Designing a minibinder against a bacterial CheW-like protein

The site on this bacterial CheW-like domain-containing protein poses a problem of shape and polarity. It is built largely from loops, where leucines, prolines and aromatic rings lie among polar backbone groups, and a small helical binder must fit this uneven surface while remaining folded and soluble. Every structure and outcome here is computed, not measured.

Target sequence: MTGEADSAAIATPPSGSRFILAQLDRLTLVFPANLVAETLLIERSQILPIPFYSSVVLGCIHHAGQLVPLVVTDALFGISSPLTKERLTVVRLGEQAQKFAGVGLVVERFLSSQTSEQLPAEIFNSDLYFPATESDATLKLFRTQLLSDELFLPQRWAASTSRS

Starting binder, 81 residues: MSEEEEREAEEIIREMMETLKERGLEEALENFGKKLEEKFGDKPEIRKQLKFVFALILRFYGEEIEDEEFKRRMEEFIEED

Predicted starting complex, target first:
């Protein structure tokens, strides 16, 4: 695992760096474009539920011959938002996300693609929530450290000492 | 999936993980596929679900099982269903 470098961040992104903004409930996630392979719009019927995993893992889809596990991104931030839409927006991570390459993050909707100059500089100096300048929405830079290996292991198998 | 099917599926996953640790990736994959056919030969959706579980375990379980060719083979195996 080599993703620990600069977990405190992209303190000063290169000029012209691109970012993908996506909405979760009251939070806007800012994804460095180099972590993103693509954004997808999928039908809930494409999702194959998988047993034995945390409910944070919604299930999996096949996409372009690849297995894409789907994460309920709201849950990573303690947001309780029911997934009731028939079509889901997914940010699929790319190779720069290292061991999380190919993971799909379910978000409420795609908002925009912007350059670093179009974003408030304070989001790059801290990984905490910041209000968006004009919308009162909380703005947070996405980092792969929000994910853990434990999300992608069966819960009962690894940790169970008994089963009722 | 019924409770009975979940119990059988969990046993298959457990056996696969034990084989993976003791005998390596190739034998685990072979035995896993064989067990899927034996227990769920008539239930392609369940086989697909369990292949996804195995693929996730391979992807994230431990660093020594992160083999790009093996992951590609596993995803091809999943597509067969």
């Amino acid at each position: 695992m080599t993703g620990e470098a600069d977990s405190a961040a992209i303190a000063t992104p290169p000029s012209g760096s691109r970012f993908i903004l996506a909405q979760l409930d009251r939070l806007t996630l800012v994804f460095p474009a180099n972590l993103v392979a693509e954004t997808l719009l999928i039908e809930r019927s494409q999702i194959l539920p998988i047993p034995f995993y945390s409910s944070v893992v919604l299930g999996c889809i096949h996409h372009a011959g690849q297995l894409v596990p789907l994460v309920v991104t709201d849950a990573l931030f303690g947001i309780s938002s029911p997934l009731t839409k028939e079509r889901l927006t997914v940010v699929r991570l790319g190779e720069q996300a290292q061991k999380f390459a190919g993971v799909g993050l379910v978000v409420e909707r795609f908002l925009s693609s912007q350059t670093s100059e179009q974003l408030p500089a304070e989001i790059f100096n801290s990984d905490l929530y910041f209000p968006a300048t004009e919308s009162d929405a909380t703005l947070k830079l996405f980092r792969t450290q929000l994910l853990s290996d434990e999300l992608f292991l069966p819960q009962r198998w690894a940790a169970s000492t008994s089963r009722s | 999936m019924s409770e009975e099917e979940e119990r059988e599926a969990e046993e298959i996953i457990r056996e696969m993980m034990e084989t993976l640790k003791e005998r390596g990736l190739e034998e685990a994959l072979e035995n896993f596929g064989k067990k899927l056919e034996e227990k769920f030969g008539d239930k392609p959706e369940i086989r697909k679900q369990l292949k996804f579980v195995f693929a996730l375990i391979l992807r994230f379980y431990g660093e020594e099982i992160e083999d790009e060719e093996f992951k590609r083979r596993m995803e091809e195996f999943i597509e067969e269903d």

Swaps are always in the binder, and target residues are labelled as such. Each trial is built on the current lead and compared with it, beginning with the starting design.

Trial 1. V53I changes a helix 3 valine that rests on target P51 and Y53. The variant ranks higher and becomes the current lead. Isoleucine keeps those partners and adds target I50 and F52, while binder E79 gains a hydrogen bond to target H62. The extra carbon probably fills space against this nonpolar loop.

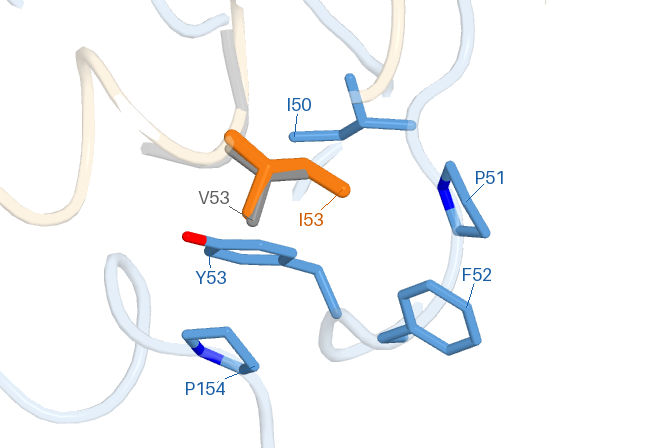
V53I, with the old side chain gray, the new one orange, and target I50, P51, F52 and Y53 blue. Here and below, any dashes link polar atoms that lie close in one sampled model; only those that persist from model to model count as bonds in the text.

Trial 2. E18L alters a helix 1 residue with no lasting target contact, and F60L a helix 3 ring lying against target F100 and F152. The design ranks far lower and is dropped. No reliable complex emerges. Lost aromatic packing is a plausible cause, though E18L may contribute.

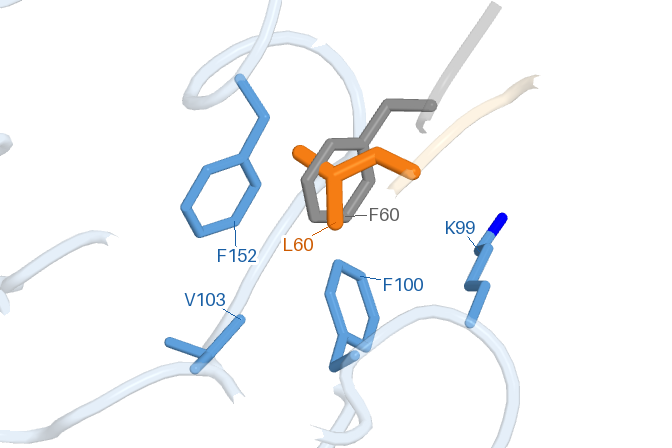
F60L near target F100, V103 and F152.

Trial 3. Q49Y, F52A, I53V and E79R come together. Binder Q49 hydrogen-bonds to the backbone of target P49, binder F52 meets target L48, C60 and L67, I53 covers target I50 through Y53, and E79 in helix 4 bonds to target H62. By the model, binding becomes far less likely, so the lead stays. The binder cannot be placed with confidence, perhaps because several anchors change at once.

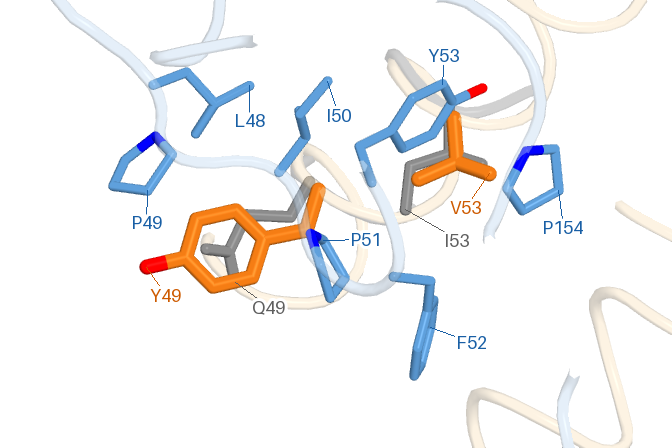
I53V and Q49Y along the target loop from L48 to Y53.

Trial 4. M16A shortens a helix 1 methionine that has no steady partner on the target. The modelled interaction gets weaker, and methionine stays. Alanine makes no steady contact either, but binder E10 loses target R156 and binder M17 loses target W157. M16 may help position helix 1 from within the binder.

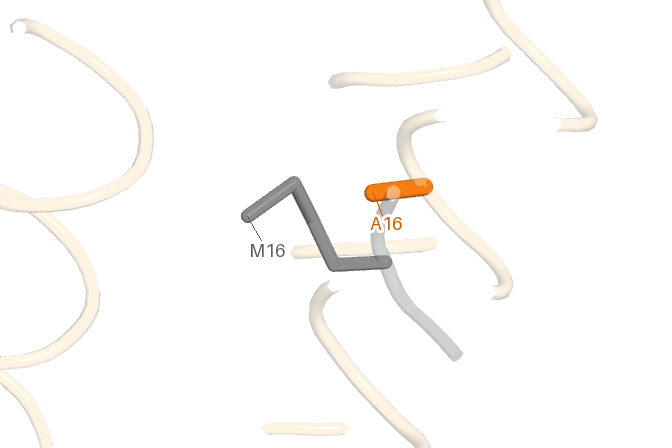
M16A, with no target residue close enough to draw.

Trial 5. K48R, I53V, L56P and I57Q all fall in helix 3. Binder K48 touches target L48, I53 the target I50 loop, L56 target Y53, C60, L67 and P69, and I57 target P154. The combination ranks far lower and is discarded. Its placement is uncertain. Proline, lacking a backbone NH, could disrupt the helix, but its effect is not isolated.

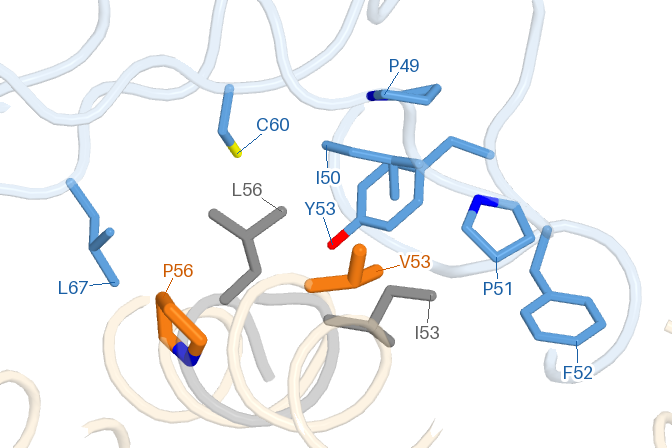
I53V and L56P near target I50, Y53, C60 and L67.

Trial 6. R59Y replaces a helix 3 arginine that hydrogen-bonds to the backbone of target L67 and A101. The modelled interaction gets much weaker, so arginine remains. Tyrosine keeps only the bond to target A101, and binder E10 loses target R156. Arginine's flexible reach and multiple donors probably bridge backbone carbonyls in a way that a hydroxyl cannot.

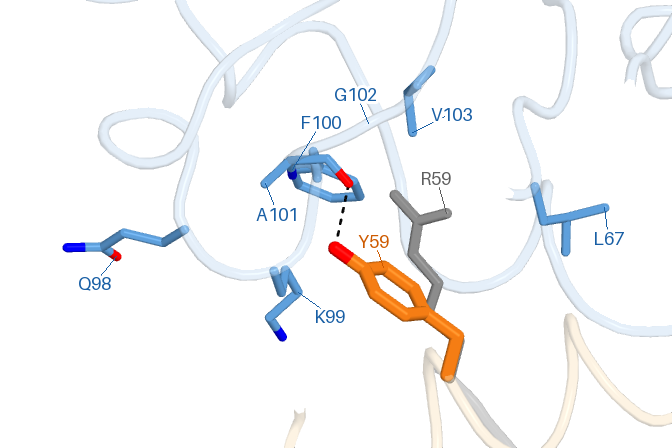
R59Y near target L67, K99 and A101.

Trial 7. The swaps are M1V, E45K, F52L and L56M. Binder M1 grazes target P51, E45 touches target L48, and binder F52 and L56 share the patch around target C60 and L67. This design is far less likely to bind, by the model, and is set aside. V1 and K45 have no steady contacts, and neither L52 nor M56 reaches target C60, although M56 picks up target I50 and F152. Binder K48 and Q49 also lose target L48, suggesting that helix 3 sits less snugly.

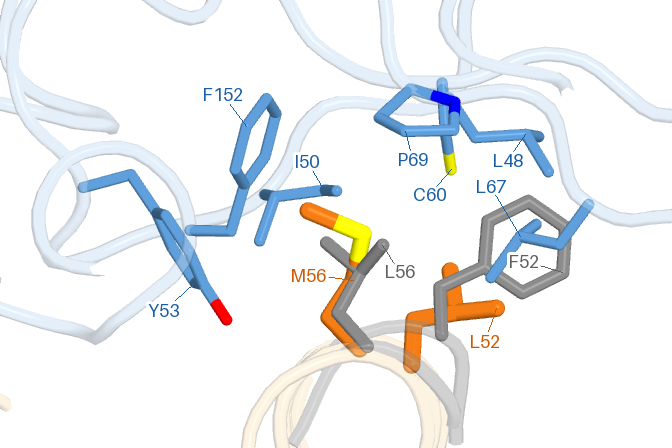
L56M and F52L among target L48, Y53, C60, L67 and P69.

Trial 8. I53V joins A55S, E63G and E75R. Binder I53 lies on the target I50 loop, A55 brushes target L67, E75 skims target G65, and loop residue E63 has no steady contact. The variant ranks far lower, leaving the lead unchanged. Valine gives up target I50 and F52, R75 loses target G65, and binder E79 leaves target H62. Undoing trial 1 probably explains part of the drop.

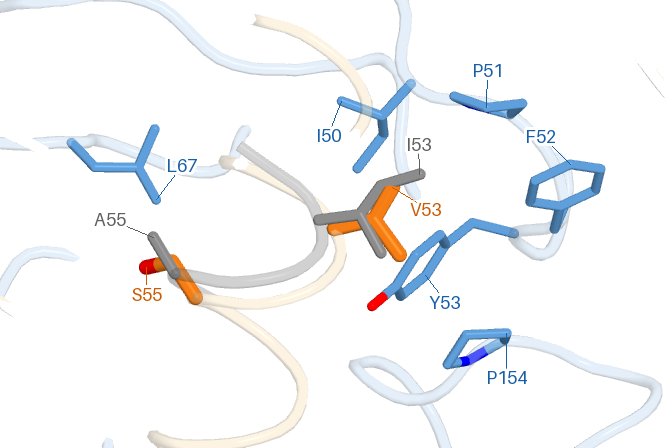
I53V and A55S near target I50, F52, Y53 and L67.

Trial 9. E45R changes a helix 3 neighbor of target L48, while G62S, E63G and I65K alter loop residues without steady target contacts. The modelled interaction gets stronger, and all four swaps enter the current lead. R45 still touches target L48, the swapped loop residues stay clear, and binder R59 gains a hydrogen bond to the backbone of target K99. The altered loop may position R59 better, but no single swap can take the credit.

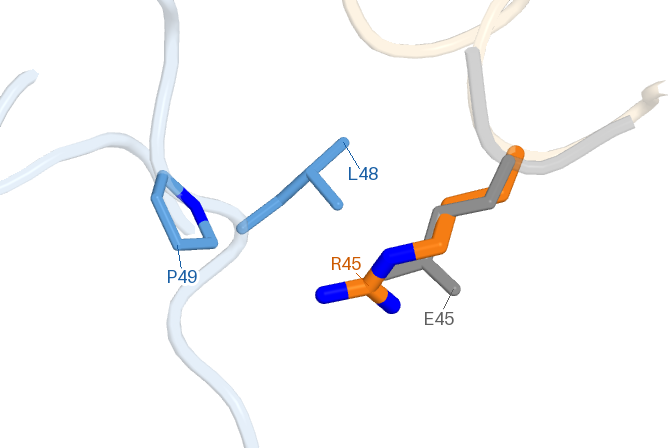
E45R beside target L48 and P49.

Trial 10. E66P replaces a loop glutamate with no regular target contact. The ranking is about the same, and the swap is not kept. Proline also stays off the target, and the loop seems to tolerate its rigidity. Binder E10 loses its salt bridge to target R156, suggesting that this pairing matters little.

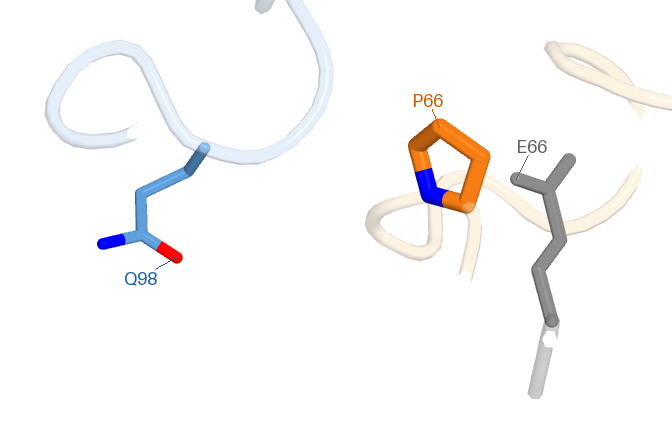
E66P near target Q98, with the old binder laid onto the new pose.

Trial 11. M17I and F60N change a helix 1 methionine touching target W157 and the ring that meets target F100, F152 and L153. The pair ranks far lower and is dropped. I17 retains target W157, while N60 bonds to the backbone of target F152 but no longer packs against it or target F100. The new hydrogen bond probably cannot repay the lost aromatic contact.

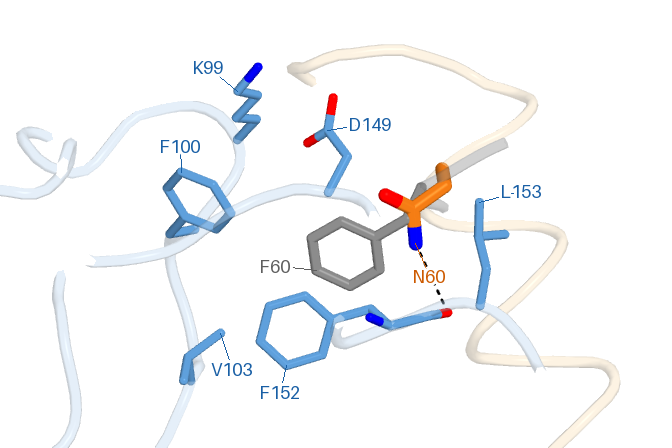
F60N among target F100, D149, F152 and L153.

Trial 12. I53V and I57L alter the isoleucines facing the target I50 loop and target P154, respectively. By the model, binding is less likely, and both isoleucines stay. L57 adds target W157, but V53 loses target I50 and binder Q49 slips off target P51. The drop agrees with the preference for isoleucine in trial 1, leaving the effect of I57L unresolved.

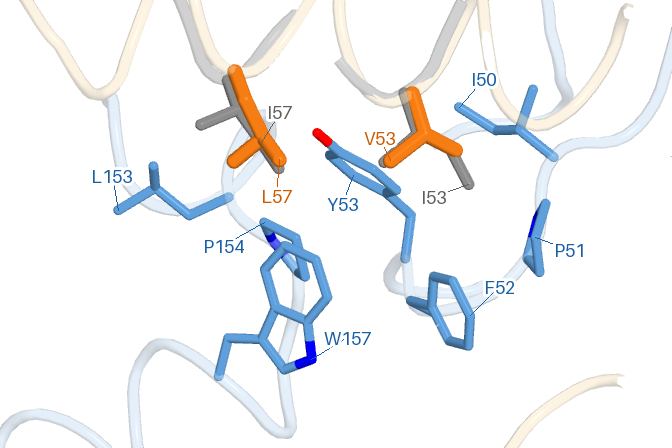
I53V and I57L near target I50, P51, P154 and W157.

Trial 13. K48V, I53W, R59S and E75T are combined. Binder K48 contacts target L48, I53 fits the adjoining loop, R59 bonds to the backbone of target K99 and A101, and E75 grazes target G65 and Q66. The design ranks far lower and is not kept. No dependable pose is found. Tryptophan may crowd the loop, and serine is probably too short to replace arginine's bonds.

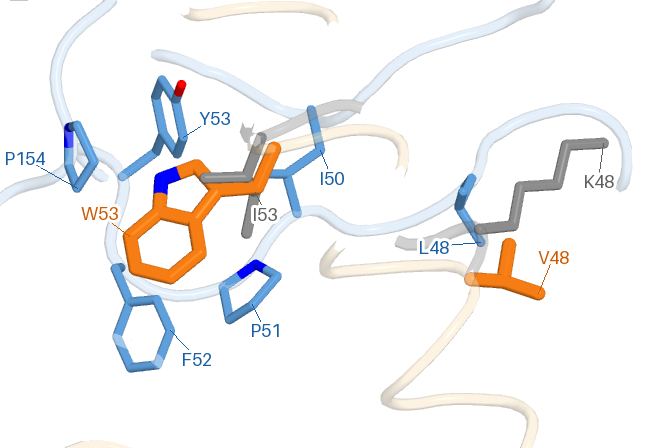
I53W and K48V near target L48, I50, F52 and Y53.

Trial 14. Q49F replaces the glutamine bonded to the backbone of target P49, and F60E the ring against target F100, F152 and L153. Binding is far less likely, by the model, so the lead stands. The prediction settles on no trustworthy arrangement. Removing a hydrogen-bond donor and pushing a charge toward a nonpolar patch could both be costly.

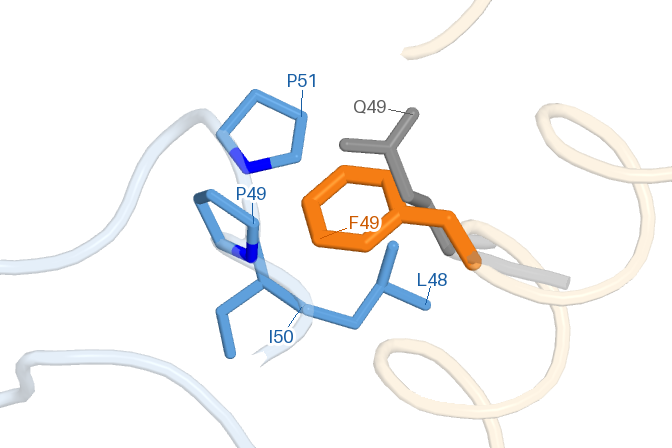
Q49F near target L48, P49 and P51, with the variant laid onto the earlier design's pose.

Trial 15. E6L changes a helix 1 glutamate that just reaches target F52, and F70S a helix 4 residue without steady target contact. The variant ranks higher, and both swaps join the current lead. L6 settles against target P51 and F52 and S70 stays clear, while binder Q49 and E79 lose packing against target P51 and H62, respectively. Leucine plausibly suits those rings better than a carboxylate does, although F70S is not tested separately.

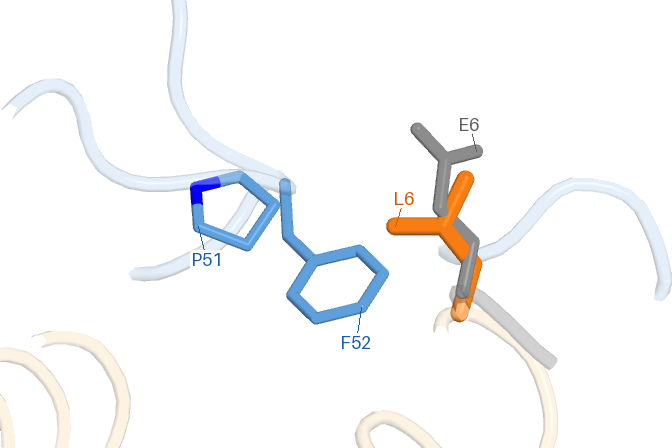
E6L beside target P51 and F52.

Trial 16. I53F and G63N replace an isoleucine now touching target I50, P51 and Y53 and a loop glycine brushing target K99 and D149. The modelled interaction gets weaker, and neither is kept. F53 reaches target F52, P154 and W157 but leaves target P51, and N63 has no steady contact. Binder L6 also loses target P51, and F60 loses target L153. The larger ring may displace its neighbors, or the loop may need glycine's flexibility.

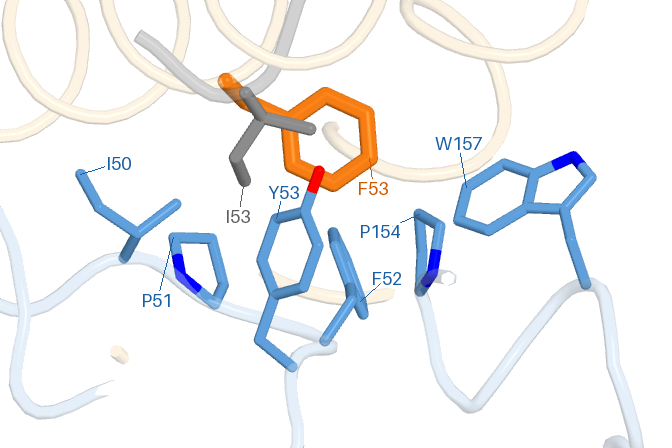
I53F among target P51, F52, Y53, P154 and W157.

The best design is the lead from trial 15, which carries E6L, E45R, V53I, G62S, E63G, I65K and F70S. It ranks far higher than the start, and its interface is confidently predicted.

Final sequence: MSEEELREAEEIIREMMETLKERGLEEALENFGKKLEEKFGDKPRIRKQLKFIFALILRFYSGEKEDEESKRRMEEFIEED

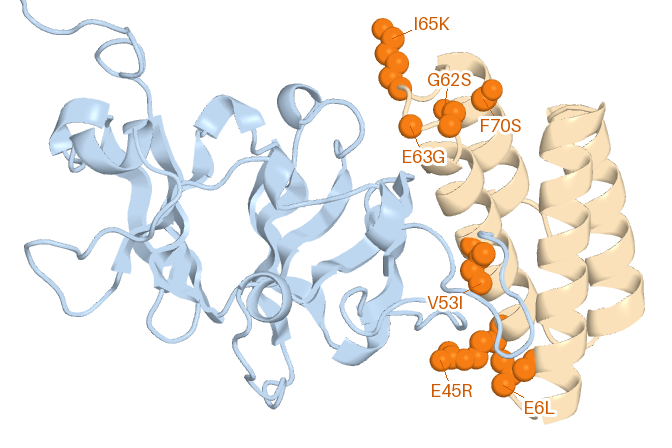
The final complex, with the target pale blue, the binder pale orange, and side chains that differ from the start as orange spheres.

The predictions favor a nonpolar face on binder helix 3: F52 against target L48, C60 and L67, I53 against target I50, P51 and Y53, L56 against target Y53, L67 and P69, I57 against target P154, and aromatic F60 against target F100 and F152. Flanking donors on the binder, Q49 and R59, reach the target's backbone, while helix 1 covers target P51, F52 and W157 through L6, A9, E10 and I13.

Single swaps support isoleucine over valine at binder position 53, arginine over tyrosine at 59, and methionine over alanine at 16, outside the interface. With less certainty, the combined swaps favor leucine at 6 and argue against aromatics at 49 or 53, smaller side chains at 52, proline within helix 3, and giving up the ring at 60.